A lone tyrosine, set among exposed leucines and isoleucines, marks the helical site addressed here on the target, a Pinin/SDK/MemA protein domain-containing protein from Dikarya.

The target's sequence is: MSRPLVIPSQETLFGRTVTPAERLRQHQRSLTKAQRELDRERAKLEQSEKKLIMDIKKSAKAGQLVCYLIFLDNAARI

The starting design, an 84-residue minibinder, is: SKLDRMIERVRSSALPVKKRLIATGARFFLEDAREQGGSLDEAGEVYLDMVSSVLRRRGVPPEERRELEDFVRRALPRIIEELQ

A model of the two together, with the target as the first chain:
């Protein structure tokens, strides 16, 4: 006869049963950390875009083909 | 892992940024060509060749490279029209 008292999907953390409330808090902390990491990556992309646009604005006045190759190389690396 | 998937989603979202950057470069390049009295159609072809060459040299995945090249092919006529 099976014992339904144990929640079937319970995961063990550090050798003890995790309650539904603890699992929710763990998920919330994990999601918050992931959101922060995503925000940092988005900020890096925005900063890189602004820098590259500023660079090409300055270099384009020189009319040099090489500045476009450098610009495109940097854009491809984003 | 969940983190790996999130990092991949951020890298996937870089594509719009690359498109905006490449279009911005195209505008400046064509403006330079116009200022020097050059053919904008020929300048557009040169610019597309530069984009293709750089993307291949950097090892950009073929699907992304084709999408960026197609984007440039569509954008160049519009930019040329704006500059005339």
């Amino acid at each position: 006869m099976s014992r339904p008292l144990v929640i079937p999907s319970q995961e063990t953390l550090f050798g003890r049963t995790v309650t539904p409330a603890e699992r929710l808090r763990q998920h919330q902390r994990s999601l918050t950390k992931a959101q922060r990491e995503l925000d940092r990556e988005r900020a890096k992309l925005e900063q890189s875009e602004k820098k590259l646009i500023m660079d090409i604005k300055k270099s384009a006045k020189a009319g040099q083909l090489v500045c476009y190759l450098i610009f495109l190389d940097n854009a491809a690396r984003i | 892992s969940k983190l790996d998937r999130m990092i991949e989603r951020v890298r996937s979202s870089a594509l719009p940024v690359k498109k905006r950057l490449i279009a911005t470069g195209a505008r400046f390049f064509l403006e330079d060509a116009r200022e020097q009295g050059g053919s904008l159609d020929e300048a557009g072809e040169v610019y597309l060749d530069m984009v293709s060459s750089v993307l291949r040299r950097r090892g950009v995945p073929p699907e992304e490279r084709r999408e960026l090249e197609d984007f440039v092919r569509r954008a160049l006529p519009r930019i040329i029209e704006e500059l005339q």

All structures are computed, and each verdict rests on a predicted interface score rather than a measured affinity. The binder's first helix runs along the site and meets that tyrosine, Tyr68, while its second helix covers the target from Leu65 to Arg77. Every replacement is made in the binder and judged against the reference, the best design so far.

Binder Arg20, in the first helix, forms a salt bridge with target Glu49. What does Arg20→Gln do?

The design ranks far worse. Gln20 only grazes Glu49, and binder Phe29 loses its backbone hydrogen bond to target Tyr68. A neutral amide probably cannot stand in for the charge pair.

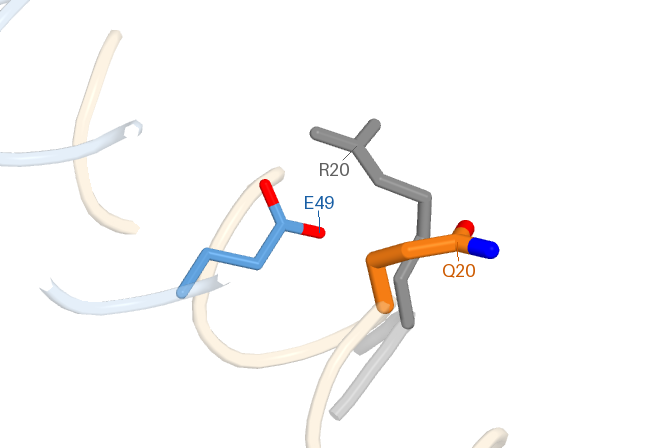
Arg20→Gln beside target Glu49, with the old side chain gray, the new one orange and target residues blue. These views use one predicted model apiece and draw its polar contacts as dashes; the text goes by what most predictions agree on, which may be fewer bonds.

In the second helix, binder Tyr47 rests against target Leu72. How does Tyr47→Arg fare?

Predicted affinity is far lower. The complex cannot be modelled with confidence, so the new contacts are unknown. A charged side chain is probably a poor substitute for an aromatic ring against leucine.

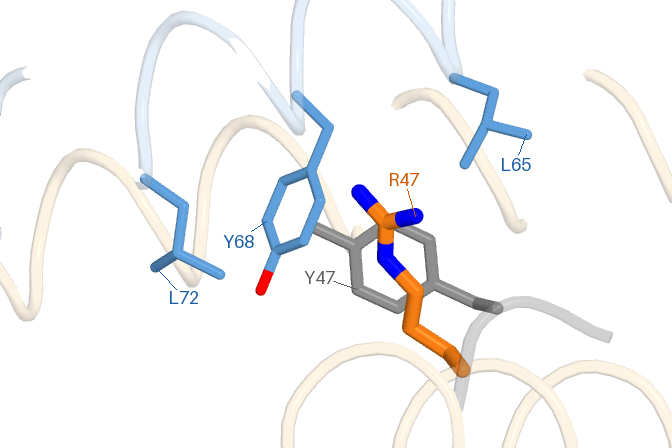
Tyr47→Arg with target Leu65, Tyr68 and Leu72.

Binder Lys18, in the first helix, lies against target Ile78 and hydrogen-bonds to the backbone of Ala76 and Ile78. What follows from Lys18→Trp?

This design is far inferior by the score, and its placement on the target is uncertain. The bulky indole may fit badly at the target's chain end, where a flexible lysine can reach backbone oxygens.

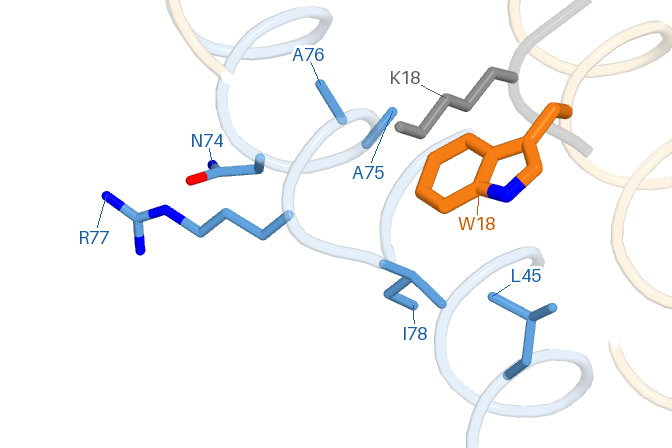
Lys18→Trp with target Leu45 and Asn74 through Ile78.

Earlier in that helix, binder Val10 sits against target Leu38 and Glu41. Does Val10→Arg help or hurt?

It ranks better and becomes the reference. Arg10 only brushes Glu41, while binder Met6 loses contact with target Ala34 and binder Lys18 loses its hydrogen bond to target Ile78. These contacts do not explain the gain, though attraction to the acidic Glu41 may contribute.

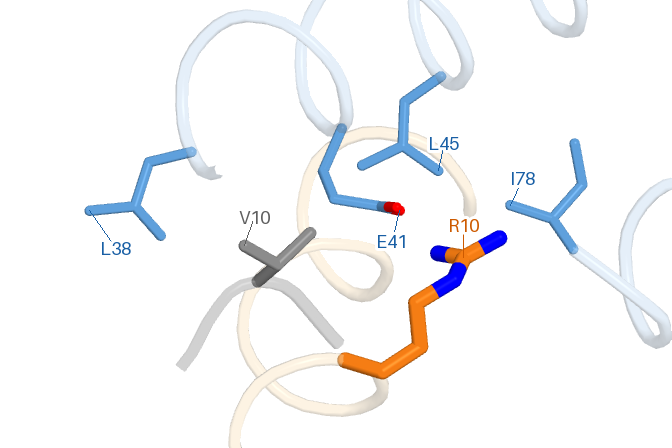
Val10→Arg with target Leu38, Glu41, Leu45 and Ile78.

One turn along, binder Ala14 touches target Ile78. With Arg10 in place, what is the effect of Ala14→His?

The ranking is about the same, so alanine stays. His14 contacts target Leu45 as well as Ile78, and binder Arg10 gains a salt bridge with target Glu41. There seems to be room for a ring, but little benefit.

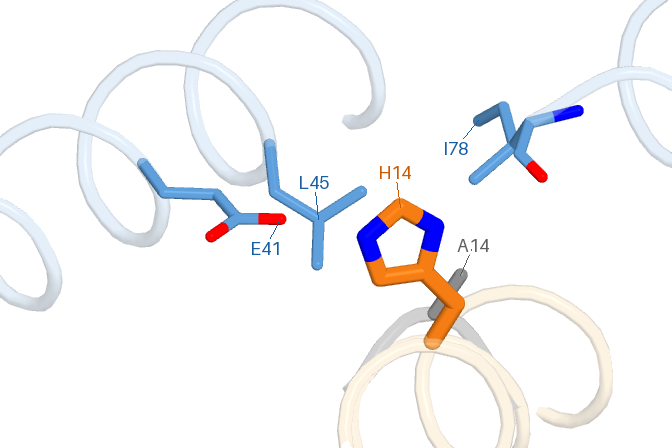
Ala14→His with target Glu41, Leu45 and Ile78.

Binder Phe28, in the first helix, nestles among target Ile56, Lys57, Ala60 and Tyr68, and its backbone hydrogen-bonds to Tyr68. How does Phe28→Leu compare?

Predicted affinity hardly moves, and the reference stands. Leu28 keeps all of these contacts except Ala60, suggesting that a sizeable aliphatic side chain can cover this patch.

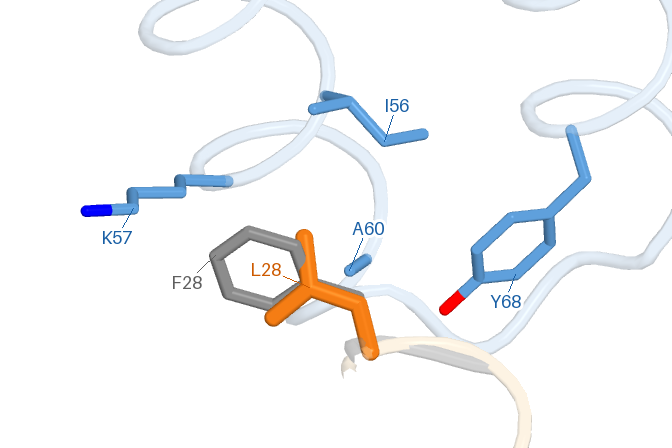
Phe28→Leu with target Ile56, Lys57, Ala60 and Tyr68.

In the reference, binder Lys18 touches target Ala76 and Ile78 and hydrogen-bonds to the Ala76 backbone. What happens with Lys18→Gln?

The design is predicted to bind worse. Gln18 hydrogen-bonds to the backbone of target Ala75 and Ala76 but gives up the packing. Lysine's long hydrocarbon stem or its charge probably supplies something that hydrogen bonds alone do not.

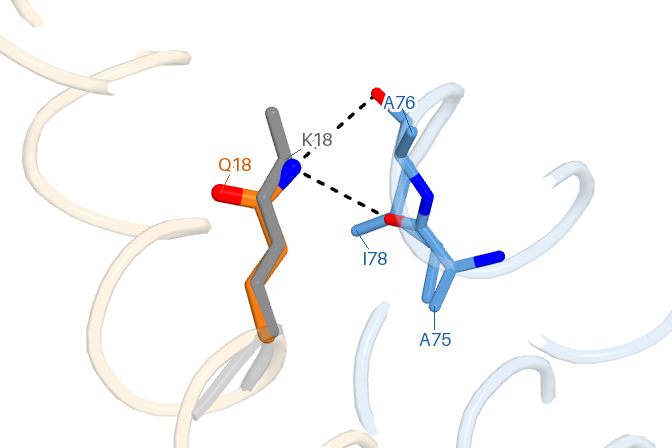
Lys18→Gln with target Ala75, Ala76 and Ile78.

Binder Arg20 still pairs with target Glu49. Where does Arg20→Ile rank?

It ranks far worse. Ile20 makes no lasting contact, binder Val17 and Leu21 come away from Glu49, and Leu21 also leaves target Leu52, although binder Gln36 gains a hydrogen bond to target Gln64. Together with the glutamine result, this points to a need for the salt bridge.

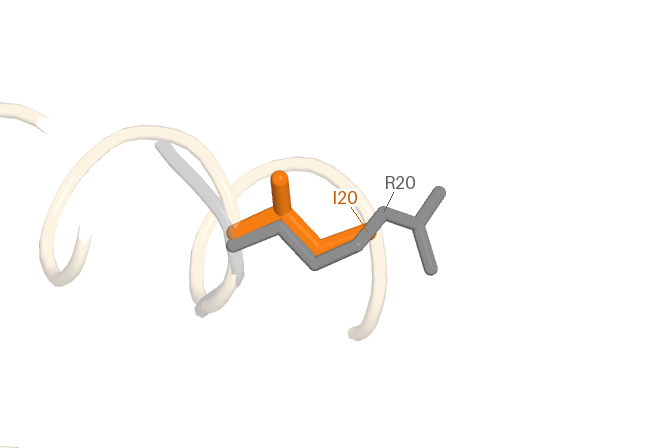
Arg20→Ile, with the old binder laid onto the new pose and no target residue close enough to draw.

Next door, binder Leu21 is surrounded by target Glu49, Leu52, Ile53, Phe71 and Ala75. What comes of Leu21→Ile?

Predicted affinity is much lower. Ile21 keeps Glu49, Leu52 and Phe71 but loses Ile53 and Ala75. Elsewhere, binder Lys18 regains its hydrogen bond to target Ile78, and binder Ile22 settles against target Leu72. Isoleucine branches closer to the backbone than leucine, which likely spoils the fit in this pocket.

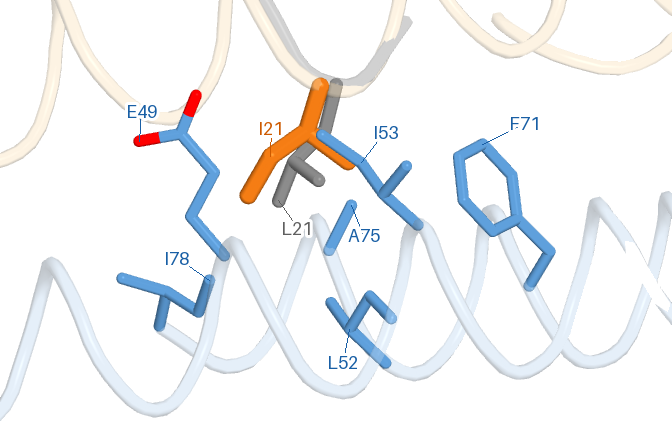
Leu21→Ile with target Glu49, Leu52, Ile53, Phe71, Ala75 and Ile78.

Binder Ser13, in the first helix, just reaches target Leu45. What does Ser13→Leu do?

The design is superior by the score and becomes the reference, carrying both Arg10 and Leu13. Leu13 only skims target Leu38, Glu41, Arg42 and Leu45. However, binder Arg9 now rests on Leu38, and binder Arg10 forms a salt bridge with Glu41 and a hydrogen bond to the backbone of target Ile78. The benefit may be indirect, since leucine favors a helix more than serine does and could steady its neighbors.

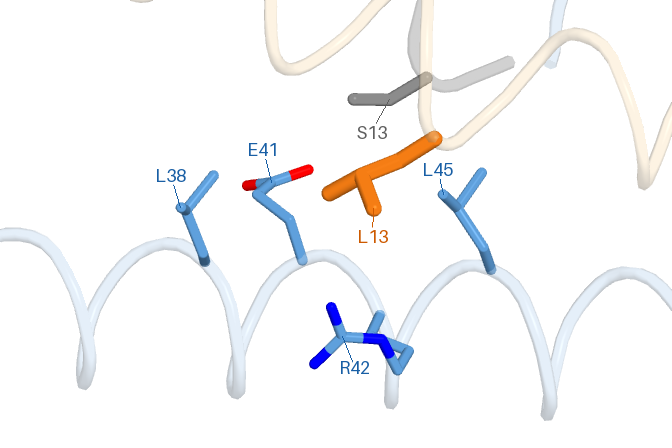
Ser13→Leu with target Leu38, Glu41, Arg42 and Leu45.

Binder Phe28 still contacts target Ile56, Lys57, Ala60 and Tyr68. How does Phe28→Leu fare in this new reference?

Again the two rank about level, and phenylalanine stays. Leu28 gives up only Ala60, while binder Leu21 loses a contact with target Ile78. Aromaticity appears dispensable at position 28.

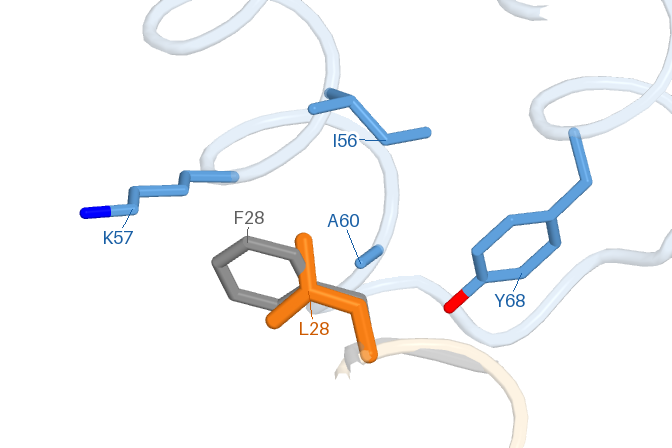
Phe28→Leu among target Ile56, Lys57, Ala60 and Tyr68.

Binder Ala14 now touches both target Leu45 and Ile78. What does Ala14→His bring this time?

Predicted binding is essentially unchanged, and the replacement is dropped. His14 keeps those contacts and adds packing and a hydrogen bond with target Glu41. Binder Leu13 and Val17 gain packing too, but binder Arg10 and Leu21 lose contacts with Ile78, so gains and losses may cancel.

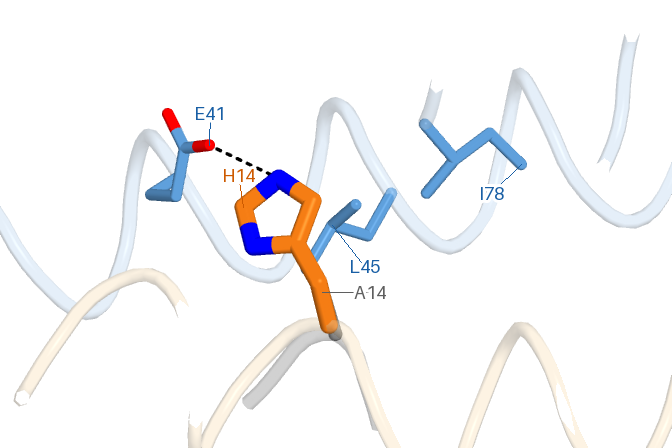
Ala14→His beside target Glu41, Leu45 and Ile78.

Near the start of the first helix, binder Arg5 has no stable contact with the target. What is the result of Arg5→Pro?

The design scores about the same and is not kept. Pro5 also stays clear of the target, and binder Arg10 loses its hydrogen bond to target Ile78. Proline usually disrupts helices, but may do little harm so near the end of one.

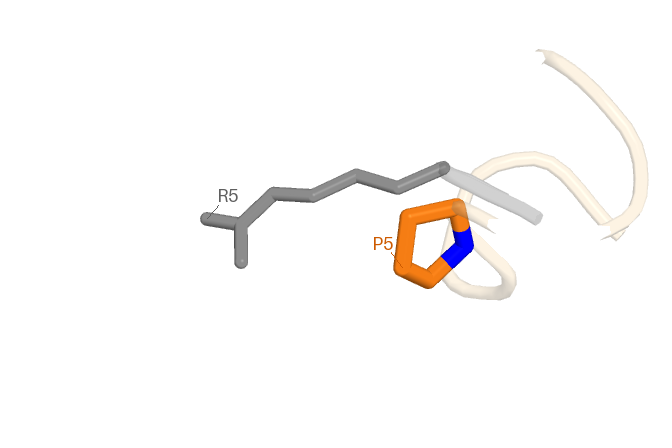
Arg5→Pro, with no target residue close enough to draw.

Binder Arg57, in the second helix, lightly touches target Asp73. How does Arg57→Lys compare?

It ranks alongside the reference, which stays. Lys57 makes no persistent target contact, suggesting that the arginine's glancing touch contributes little.

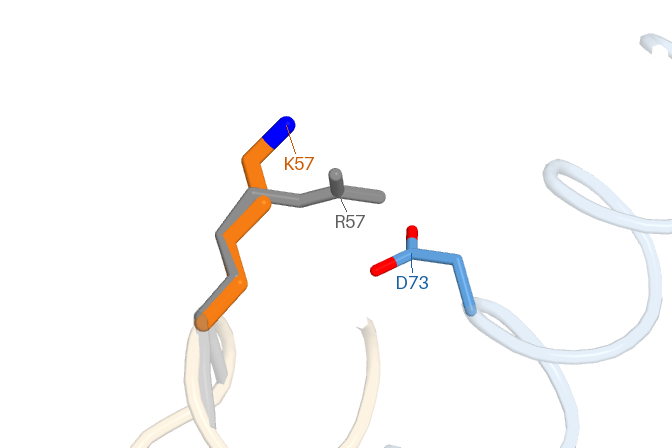
Arg57→Lys with target Asp73.

Binder Ile22, in the first helix, grazes target Leu72. What follows from Ile22→Met?

Predicted affinity is similar, so isoleucine remains. Met22 likewise only grazes Leu72, while binder Leu21 and Arg58 lose packing with target Ile78 and Ala76, respectively. The longer side chain apparently finds nothing more to grip.

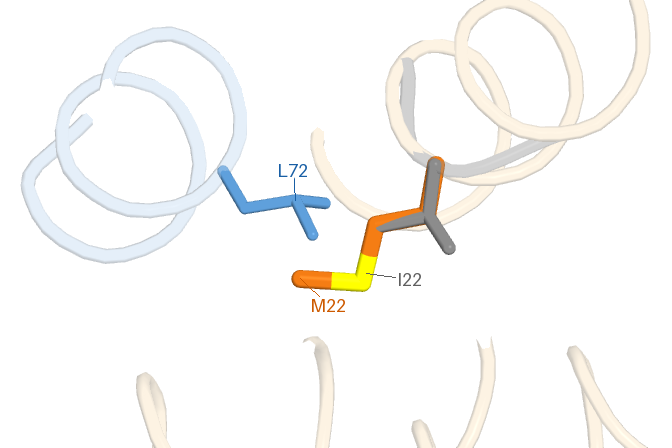
Ile22→Met with target Leu72.

At the far end of the first helix, binder Gln36 brushes target Gly63. Does Gln36→Thr alter the ranking?

Not appreciably, and the reference is retained. Thr36 brushes target Ala62 instead, binder Asp32 gains contact with Ala62, and binder Arg58 adds packing against target Asp73. The position seems peripheral.

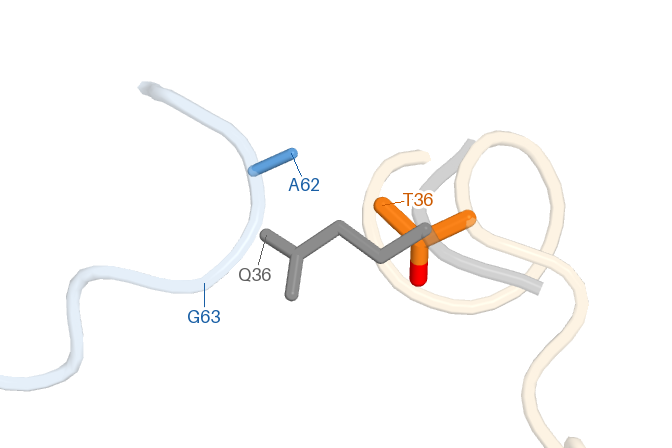
Gln36→Thr with target Ala62 and Gly63.

Binder Phe28 spans target Ile56, Lys57, Ala60 and Tyr68. What happens with Phe28→Asn?

The design is predicted to bind far worse. Asn28 keeps only the packing and backbone hydrogen bond with Tyr68. Binder Met50 gains contact with that tyrosine, and binder Arg10 loses its hydrogen bond to target Ile78. Since leucine is tolerated here, the likely cause is the loss of hydrophobic bulk.

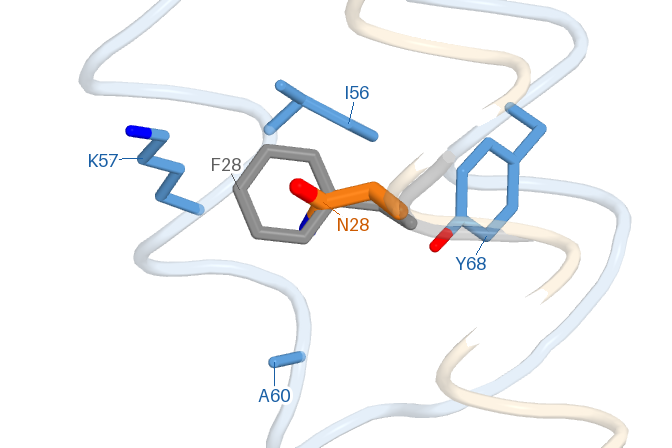
Phe28→Asn with target Ile56, Lys57, Ala60 and Tyr68.

In the second helix, binder Met50 lies across target Leu65 and Leu69. Where does Met50→Tyr rank?

It comes out about even, so methionine stays. Tyr50 holds Leu69 but not Leu65, and binder Arg58 adds packing against target Asp73. Either large side chain seems to cover this surface adequately.

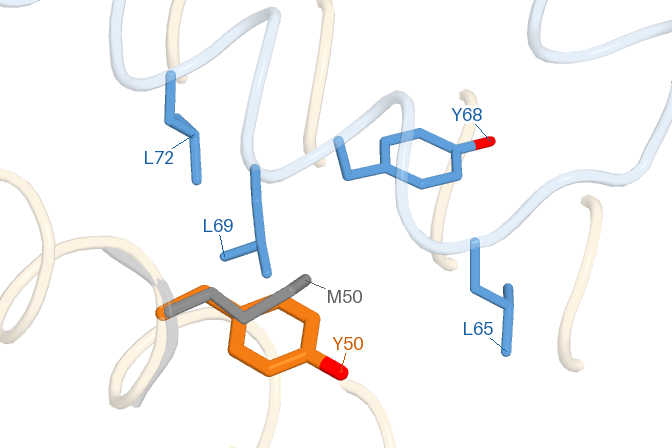
Met50→Tyr with target Leu65, Tyr68, Leu69 and Leu72.

Binder Arg9, in the first helix, leans on target Leu38. What is the effect of Arg9→Tyr?

By the score there is little difference, and the reference stands. Tyr9 also leans on Leu38, while binder Arg10 loses its hydrogen bond to target Ile78 and binder Ala14 parts from target Leu45. The Leu38 contact probably uses nonpolar surface, which both side chains offer.

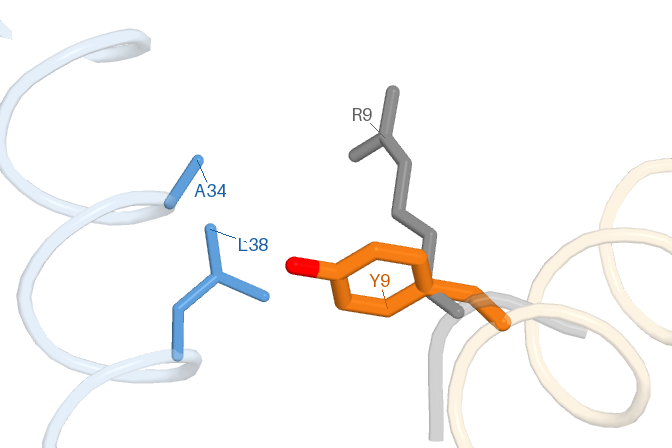
Arg9→Tyr with target Ala34 and Leu38.

The best design overall is Val10→Arg + Ser13→Leu, which ranks far better than the start and has a confidently predicted interface.

Its sequence is: SKLDRMIERRRSLALPVKKRLIATGARFFLEDAREQGGSLDEAGEVYLDMVSSVLRRRGVPPEERRELEDFVRRALPRIIEELQ

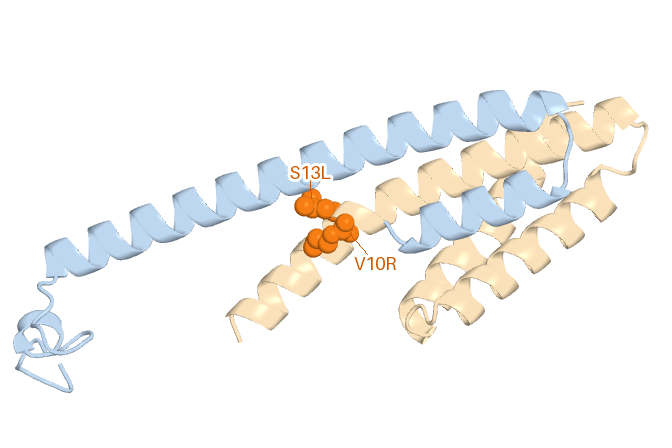
The whole final complex, with the target pale blue, the binder pale orange and the side chains from Val10→Arg + Ser13→Leu as orange spheres.

For this target, the predictions favor a closely fitted hydrophobic center with positive side chains along its edge. Binder position 21 needs leucine's shape against target Leu52, Ile53, Phe71 and Ala75. Position 28 needs hydrophobic bulk, from phenylalanine or leucine, between target Ile56 and Tyr68, and binder Tyr47 is best kept over target Leu72.

Along the edge, the predictions favor binder Arg20 paired with target Glu49, binder Lys18 against the target's chain end, and binder Arg10 near target Glu41, with leucine nearby at position 13. Binder positions 5, 9, 14, 22, 36, 50 and 57 accept the replacements tried without predicted gain, even where contacts are added. The changes to avoid are removing the charge at 18 or 20, putting isoleucine at 21, placing a small polar residue at 28, and trading the ring at 47 for arginine.